User: The target is the small subunit of nitrite reductase (NADPH), an oxidoreductase.

Target sequence: MKQQVCHLSELTPFQGCGAWIGDQQAALFYLPGDEPHVYALQNWDPIGKAYVMARGIVGDVKGEPCVASPLYKQHFSLLTGQCVEKPDVALKTWRVLVEEGQVYVLLSETALA

Starting minibinder: MRFLERFAGRIARLKAPELLLRWVRALVEDLRDAEVISSEEEADEILEDYLEDALDLFEEREQ

The predicted pose of the binder on its target:
């Protein structure tokens, strides 16, 4: 089952955008380029204890795309949700599909790892 | 906010300074809603290094 979340044109490259996926608050990140991707992570920062991941700074840690939380600058993988600095902490992620500019997330396969 | 006053010159020289300002405003609002801060002065204390890092990145992405 998939949920239509937004149109790709609503996303600003490299900036997070808040969204509701099912009943959960999420953050979407659009990374343009030769292999463009949209990533979806939970908006709750479990280390900083606030809904702020959508305001994270997108960067790269050893070749892996990550987002840094504004509260303690902990880096979370956009691919897996795992915290680089605290590997036993991870954010929930959703698989994202982009079809003809429409951004969809998969709901039934969002279980952690 | 002291960040906005301290870096006003650099912010004004961005090609799209309104993008940074909206992002900062949204972040402060989110922190207030989460009760992490109660004032803009607290945002300066908590976010000092982070906001400067963000300004650096906004400058680099415009080059």
């Amino acid at each position: 089952m998939k949920q239509q979340v937004c149109h790709l044109s609503e996303l600003t490259p490299f900036q997070g955008c808040g969204a509701w996926i099912g009943d959960q608050q999420a953050a979407l990140f659009y990374l343009p380029g030769d292999e463009p991707h949209v990533y979806a992570l939970q908006n709750w920062d479990p280390i900083g204890k606030a809904y702020v991941m959508a305001r994270g700074i997108v960067g790269d840690v050893k070749g892996e795309p990550c987002v840094a939380s504004p509260l303690y600058k902990q880096h979370f993988s956009l691919l897996t949700g795992q915290c680089v600095e605290k590997p036993d902490v991870a954010l929930k992620t959703w698989r994202v599909l982009v079809e003809e500019g429409q951004v969809y997330v998969l709901l039934s396969e969002t279980a952690l790892a | 906010m002291r960040f906005l006053e301290r870096f006003a010159g650099r912010i004004a020289r961005l090609k799209a300074p309104e993008l940074l300002l909206r992002w900062v405003r949204a972040l402060v609002e989110d922190l207030r809603d989460a009760e992490v801060i109660s004032s803009e002065e607290e945002a300066d204390e908590i976010l000092e290094d982070y906001l400067e890092d963000a300004l650096d990145l906004f400058e680099e992405r415009e080059q």

Expert: All the structures and binding changes discussed here are computed predictions rather than laboratory measurements.

User: Is binding lost with L31K?

Expert: Yes, predicted binding declines. L31, in the binder's second helix, rests against target L71, and with lysine there the binder has no reliable placement. A charged group is probably a poor partner for that hydrophobic side chain. The starting design remains the running best.

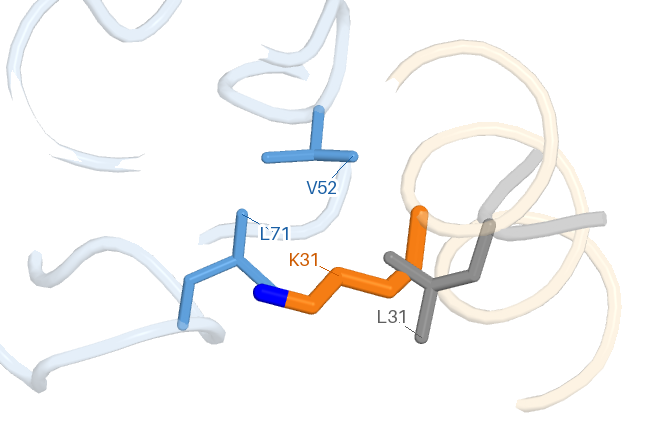
L31K is overlaid on the earlier pose near target V52 and L71, with the old side chain gray, the new one orange and target residues blue. Here and below, any dashes link polar atoms that lie close in one sampled model; only those that persist from model to model count as bonds in the text.

User: In which direction does L47K push binding?

Expert: Downward, in the prediction, so leucine stays. L47, in the binder's third helix, lies against target P70, while the mutant has no dependable pose. Proline's nonpolar ring offers nothing to offset a charge, which may explain the loss.

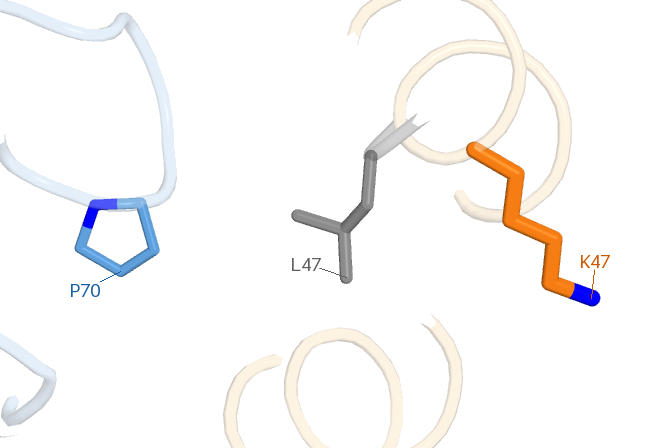
L47K is shown beside target P70.

User: Say what A26L does to the interaction with the target.

Expert: It is predicted to tighten the interaction and becomes the running best. Both residues at this second-helix position touch target R55, but leucine plausibly covers more of the arginine's hydrocarbon stem. Binder F58 also picks up a contact with target Q15.

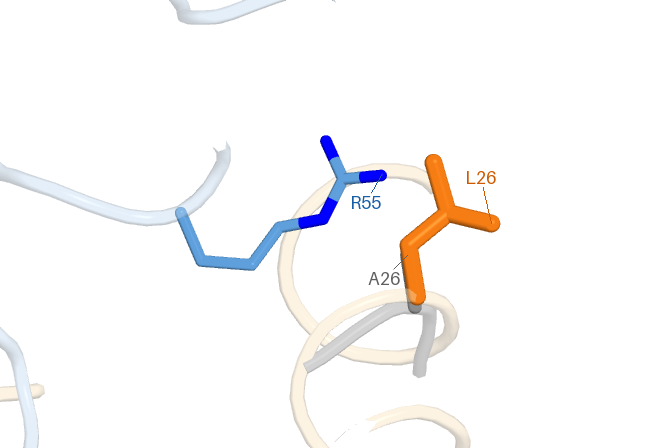
A26L is shown beside target R55.

User: Is the D53N+R61K mutant an improvement or a regression over the running best?

Expert: A predicted regression, so neither mutation is kept. In the binder's third helix, D53 forms a salt bridge with target K73, while R61 leans on target F14 and hydrogen-bonds to the backbone of target V58. The mutant cannot be placed with confidence. Asparagine lacks the charge and lysine has fewer hydrogen-bond donors than arginine, so either could be responsible.

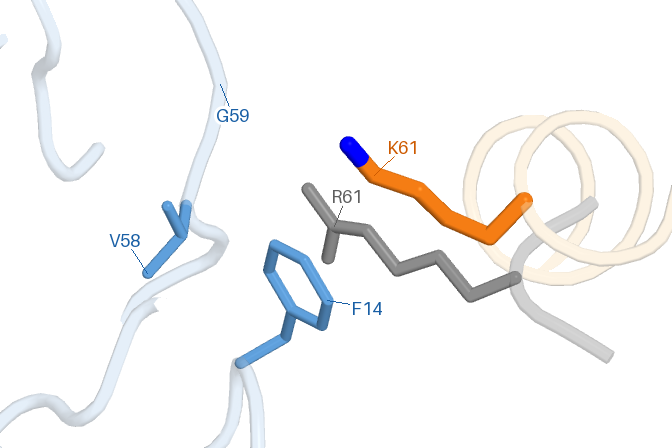
R61K is shown with target F14, V58 and G59.

User: Is binding lost with D30Y?

Expert: Yes, predicted binding falls sharply, and aspartate stays. D30, in the binder's second helix, makes a salt bridge with R55 on a target helix. With tyrosine, no convincing pose emerges. Losing the negative charge is a likely cause, and the bulky ring may also be hard to accommodate.

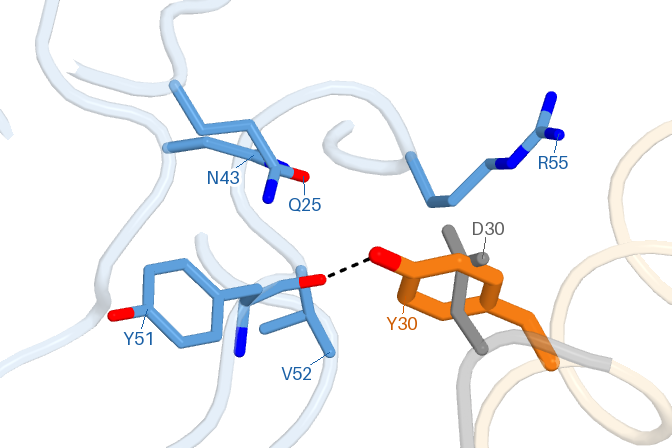
D30Y is shown with target Q25, N43, Y51, V52 and R55.

User: In which direction does W23R push binding?

Expert: Nowhere much; predicted binding stays put, and the running best is unchanged. W23, in the binder's second helix, lies against target Q15 and R55. Arginine still touches Q15 and hydrogen-bonds to the target backbone at R55 and G56.

Elsewhere, binder V36, E42 and I46 gain contacts with target K49, Y72 and L71, respectively. Binder L31 and L47 let go of target L71 and P70, and binder Y50 loses its hydrogen bond to the backbone of target I57. The gains and losses may roughly cancel.

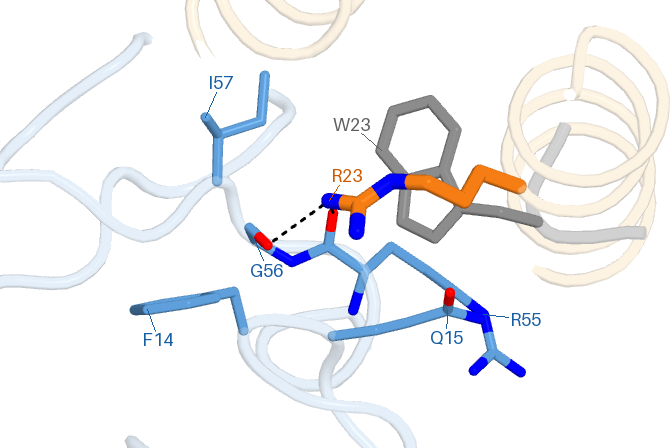
W23R is shown with target F14, Q15, R55, G56 and I57.

User: Say what W23Q+A54L does to the interaction.

Expert: It tightens the modelled interaction, and both mutations join A26L in the running best. Binder Q23 keeps the contact with target Q15 but gives up R55. In the third helix, L54 meets target I57 as alanine did, with more hydrophobic surface to offer that strand residue.

Binder L27, I46 and Y50 gain packing against target V52, L71 and R55, respectively. As with W23R, the binder's L31 and L47 contacts disappear, along with Y50's hydrogen bond to target I57. Because the mutations arrive together, neither can take the credit alone.

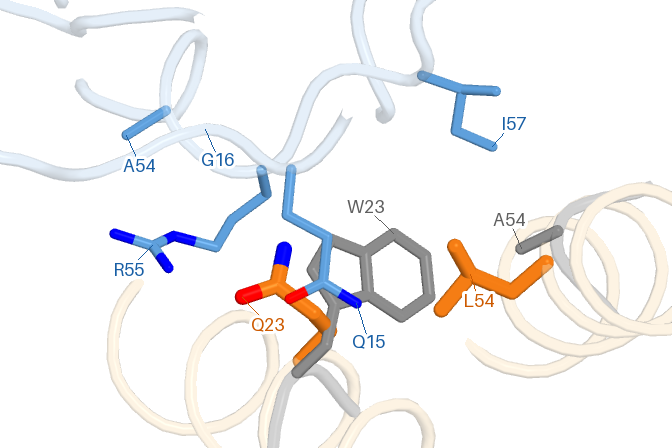
W23Q+A54L is shown with target Q15, G16, A54, R55 and I57.

User: In terms of binding, is I46A an improvement or a regression?

Expert: A large predicted regression, so isoleucine stays. I46, in the binder's third helix, now sits against target L71, and trimming it to alanine leaves no trustworthy pose. A methyl group is probably too short to cover that loop leucine.

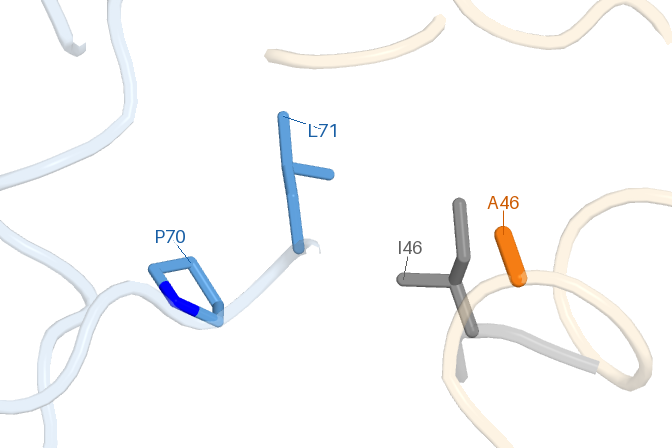
I46A is overlaid on the earlier pose beside target P70 and L71.

User: Is binding lost with D53E?

Expert: No, it's predicted to be preserved, though the running best keeps D53. Either acid at this third-helix position touches target I57 and forms a salt bridge with target K73. That suggests the site tolerates a little extra length when the charge is retained.

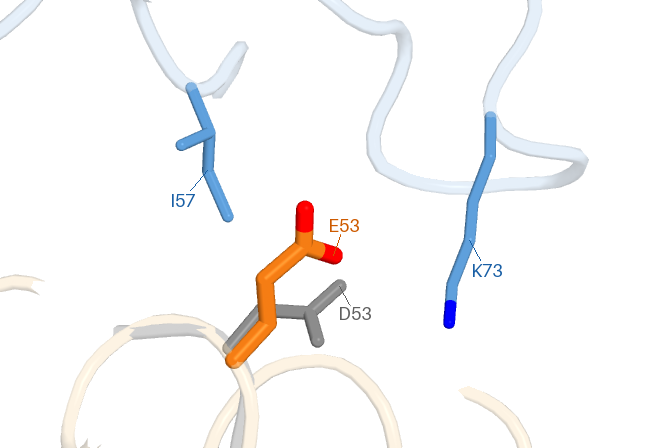
D53E is shown with target I57 and K73.

User: In which direction does F58Y push binding?

Expert: Neither way, by the prediction, and it is not adopted. F58, in the binder's third helix, only grazes target Q15, whereas tyrosine hydrogen-bonds to it. The new bond may do little more than replace bonds both groups would make with water.

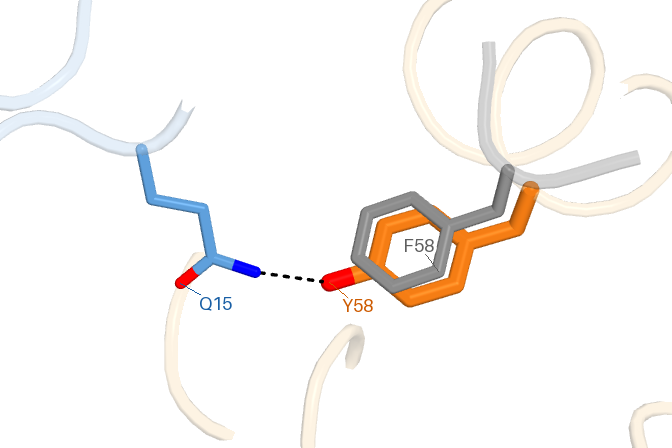
F58Y is shown beside target Q15.

User: Say what L19D does to the interaction.

Expert: It is expected to loosen the interaction and is set aside. L19, early in the binder's second helix, brushes target T12 and Q15, while aspartate brushes only Q15. Binder D49 gains a contact with target K73, and binder R61 a hydrogen bond to the backbone of target P13. These contacts don't readily explain the decline, though an unpaired charge at the interface edge could be costly.

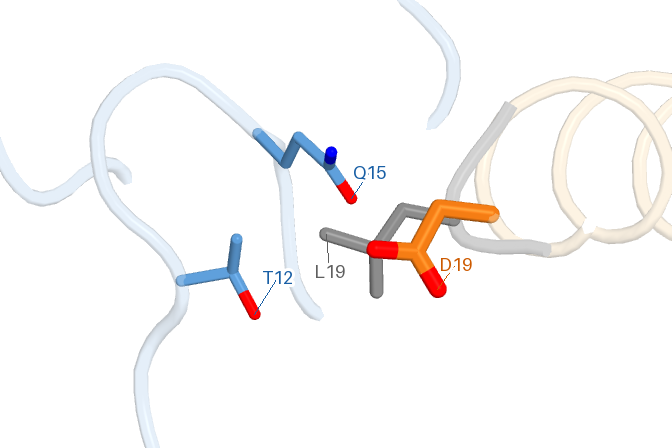
L19D is shown with target T12 and Q15.

User: Is L19K+L26S+L27Y an improvement or a regression over the running best?

Expert: A severe regression in predicted binding, and none of it is kept. All three mutations lie in the binder's second helix, where L19 skims target T12 and Q15, L26 covers target R55, and L27 nestles among target V52, R55 and P70. The mutant has no reliable placement. Trading leucines for charged, small polar and bulky aromatic side chains probably disrupts this packing, but their shares can't be separated.

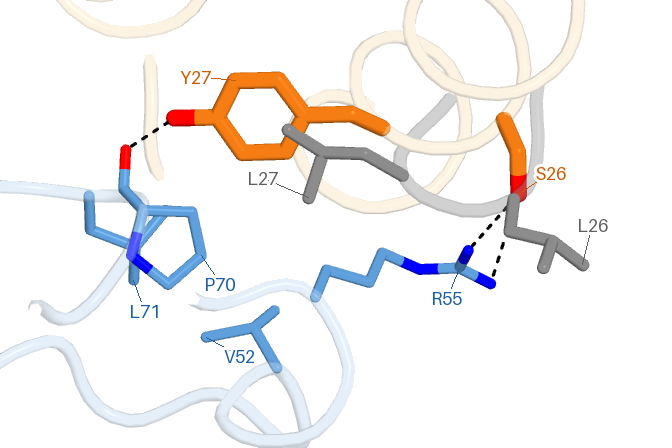
L26S+L27Y is shown with target V52, R55, P70 and L71.

User: Is binding lost with L19Q+Q23R+L57S?

Expert: Yes, computed binding declines, and the running best stands. Binder Q19 finds no lasting contact, while R23 keeps touching target Q15 and adds a hydrogen bond to the backbone of target R55. In the binder's third helix, L57 rests on target I57, which serine scarcely reaches.

Binder L31 and L47 regain target L71 and P70, while binder I46 and Y50 lose their packing against target L71 and R55. Thinner hydrophobic cover is one plausible cause, but this mutant doesn't isolate it.

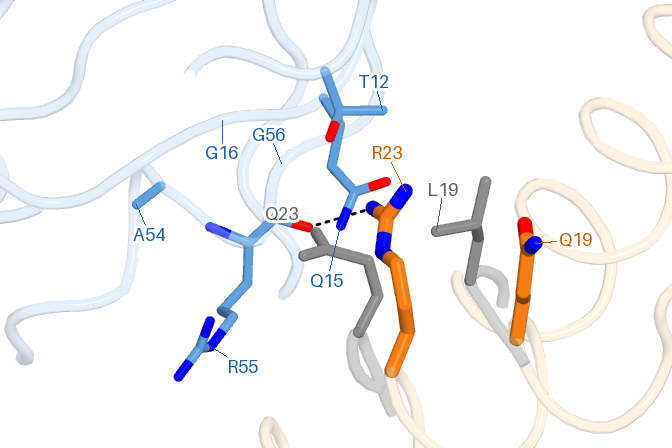
L19Q+Q23R is shown with target T12, Q15, G16, A54, R55 and G56.

User: In which direction does Q23R alone push binding?

Expert: Downward, as modelled, so glutamine stays. Both side chains touch target Q15, and binder L31 regains target L71, so the contacts give no clear reason. Arginine roughly matches tryptophan in the earlier design but falls short of glutamine here, and may account for some of the preceding mutant's loss.

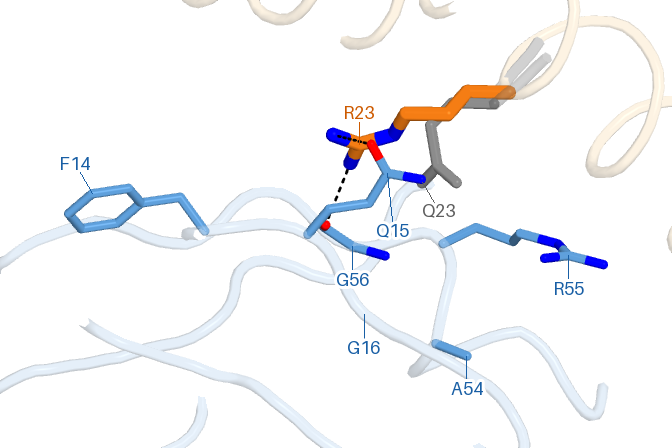
Q23R is shown with target F14, Q15, G16, A54, R55 and G56.

User: Say what A16K+P17S+L19Q does to the interaction.

Expert: It tightens the predicted interaction, and all three mutations enter the running best. Binder position 16, in a loop, and position 17, at the start of the second helix, have no persistent target contact before or after. Binder Q19 replaces leucine's glancing contacts with a hydrogen bond to target Q15. Paired amides may help, but that bond is absent in L19Q+Q23R+L57S, and the other two mutations could matter by reshaping the start of the helix.

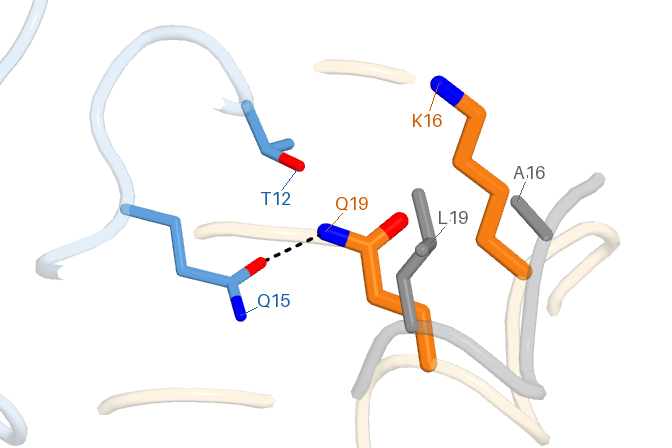
A16K+L19Q is shown with target T12 and Q15.

User: In terms of binding, is L27M an improvement or a regression?

Expert: A large regression in the prediction, so leucine stays. Binder L27 fits against target V52, R55 and P70. Methionine keeps the latter two but loses V52, and the binder shifts on the target. Both residues are hydrophobic, which suggests that leucine's branched shape matters here.

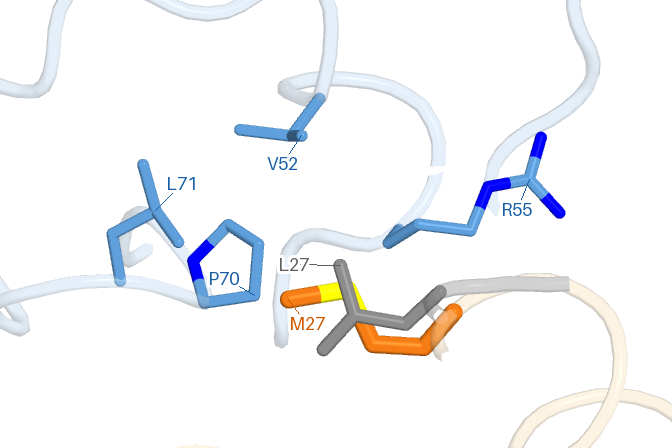
L27M is shown with target V52, R55, P70 and L71.

User: Is binding lost with V28A?

Expert: No, a gain is predicted, and this mutant becomes the running best. Neither valine nor alanine at this second-helix position stays in touch with the target, so contacts don't explain it. Alanine favors helices more than valine does, and may steady the stretch carrying binder L26, L27 and D30.

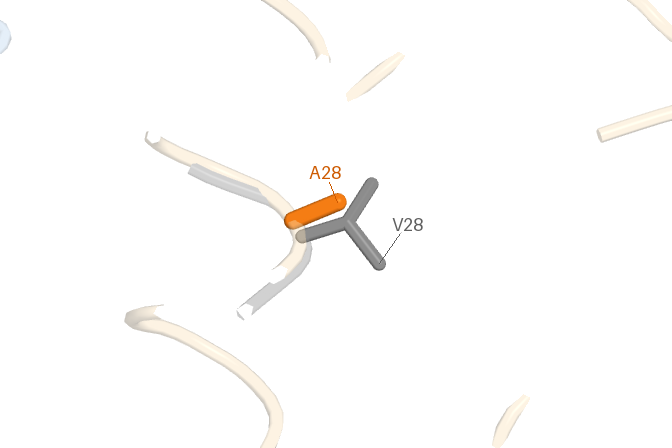
V28A is shown with no target residue near enough to draw.

User: In which direction does I46A push binding in this running best?

Expert: Downward, according to the prediction, and I46 is retained. The loss is smaller than before, and this time the mutant can be placed. Isoleucine sits against target L71 while alanine hardly reaches it, supporting the idea that this position needs hydrophobic bulk.

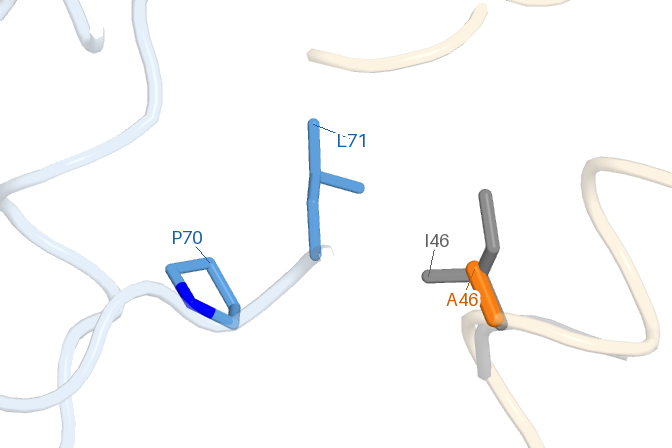
I46A is shown with target P70 and L71.

User: Which design is best overall?

Expert: The one carrying A16K+P17S+L19Q+W23Q+A26L+V28A+A54L. It is predicted to bind far better than the starting design, and its interface is modelled with confidence.

Its sequence: MRFLERFAGRIARLKKSEQLLRQVRLLAEDLRDAEVISSEEEADEILEDYLEDLLDLFEEREQ

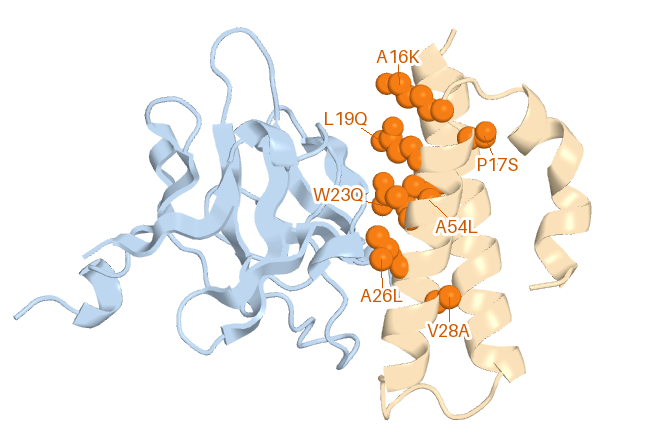
The whole final complex is shown with the target pale blue, the binder pale orange and the side chains that differ from the start as orange spheres.

User: What does this target want from a binder?

Expert: The predictions favor two helices that surround target R55 and cover the hydrophobic residues nearby. On the binder's second helix, that means leucine at 26 against R55, leucine at 27 among target V52, R55 and P70, and an acid at 30 for the salt bridge to R55.

On the third helix, they favor a bulky hydrophobic residue at 46 against target L71, and either acid at 53 opposite target K73. The best design also sets L54 against target I57, pairs D49 with target K73, and lays Y50 across target R55, I57 and P70, with a hydrogen bond to R55's backbone. Its loop residue V36 meets target K49. None of those four is tested alone.

At the edge, the favored design has glutamines at 19 and 23 hydrogen-bonding to target Q15, and away from the interface, alanine is preferred to valine at 28. An added hydrogen bond need not raise predicted binding, as F58Y shows.

The predictions argue against lysine at binder positions 31 and 47, aspartate at 19, and arginine in place of Q23. Among single mutations, the steepest predicted losses come from replacing the binder's D30 with tyrosine, shortening I46 to alanine, or exchanging L27 even for the similarly hydrophobic methionine.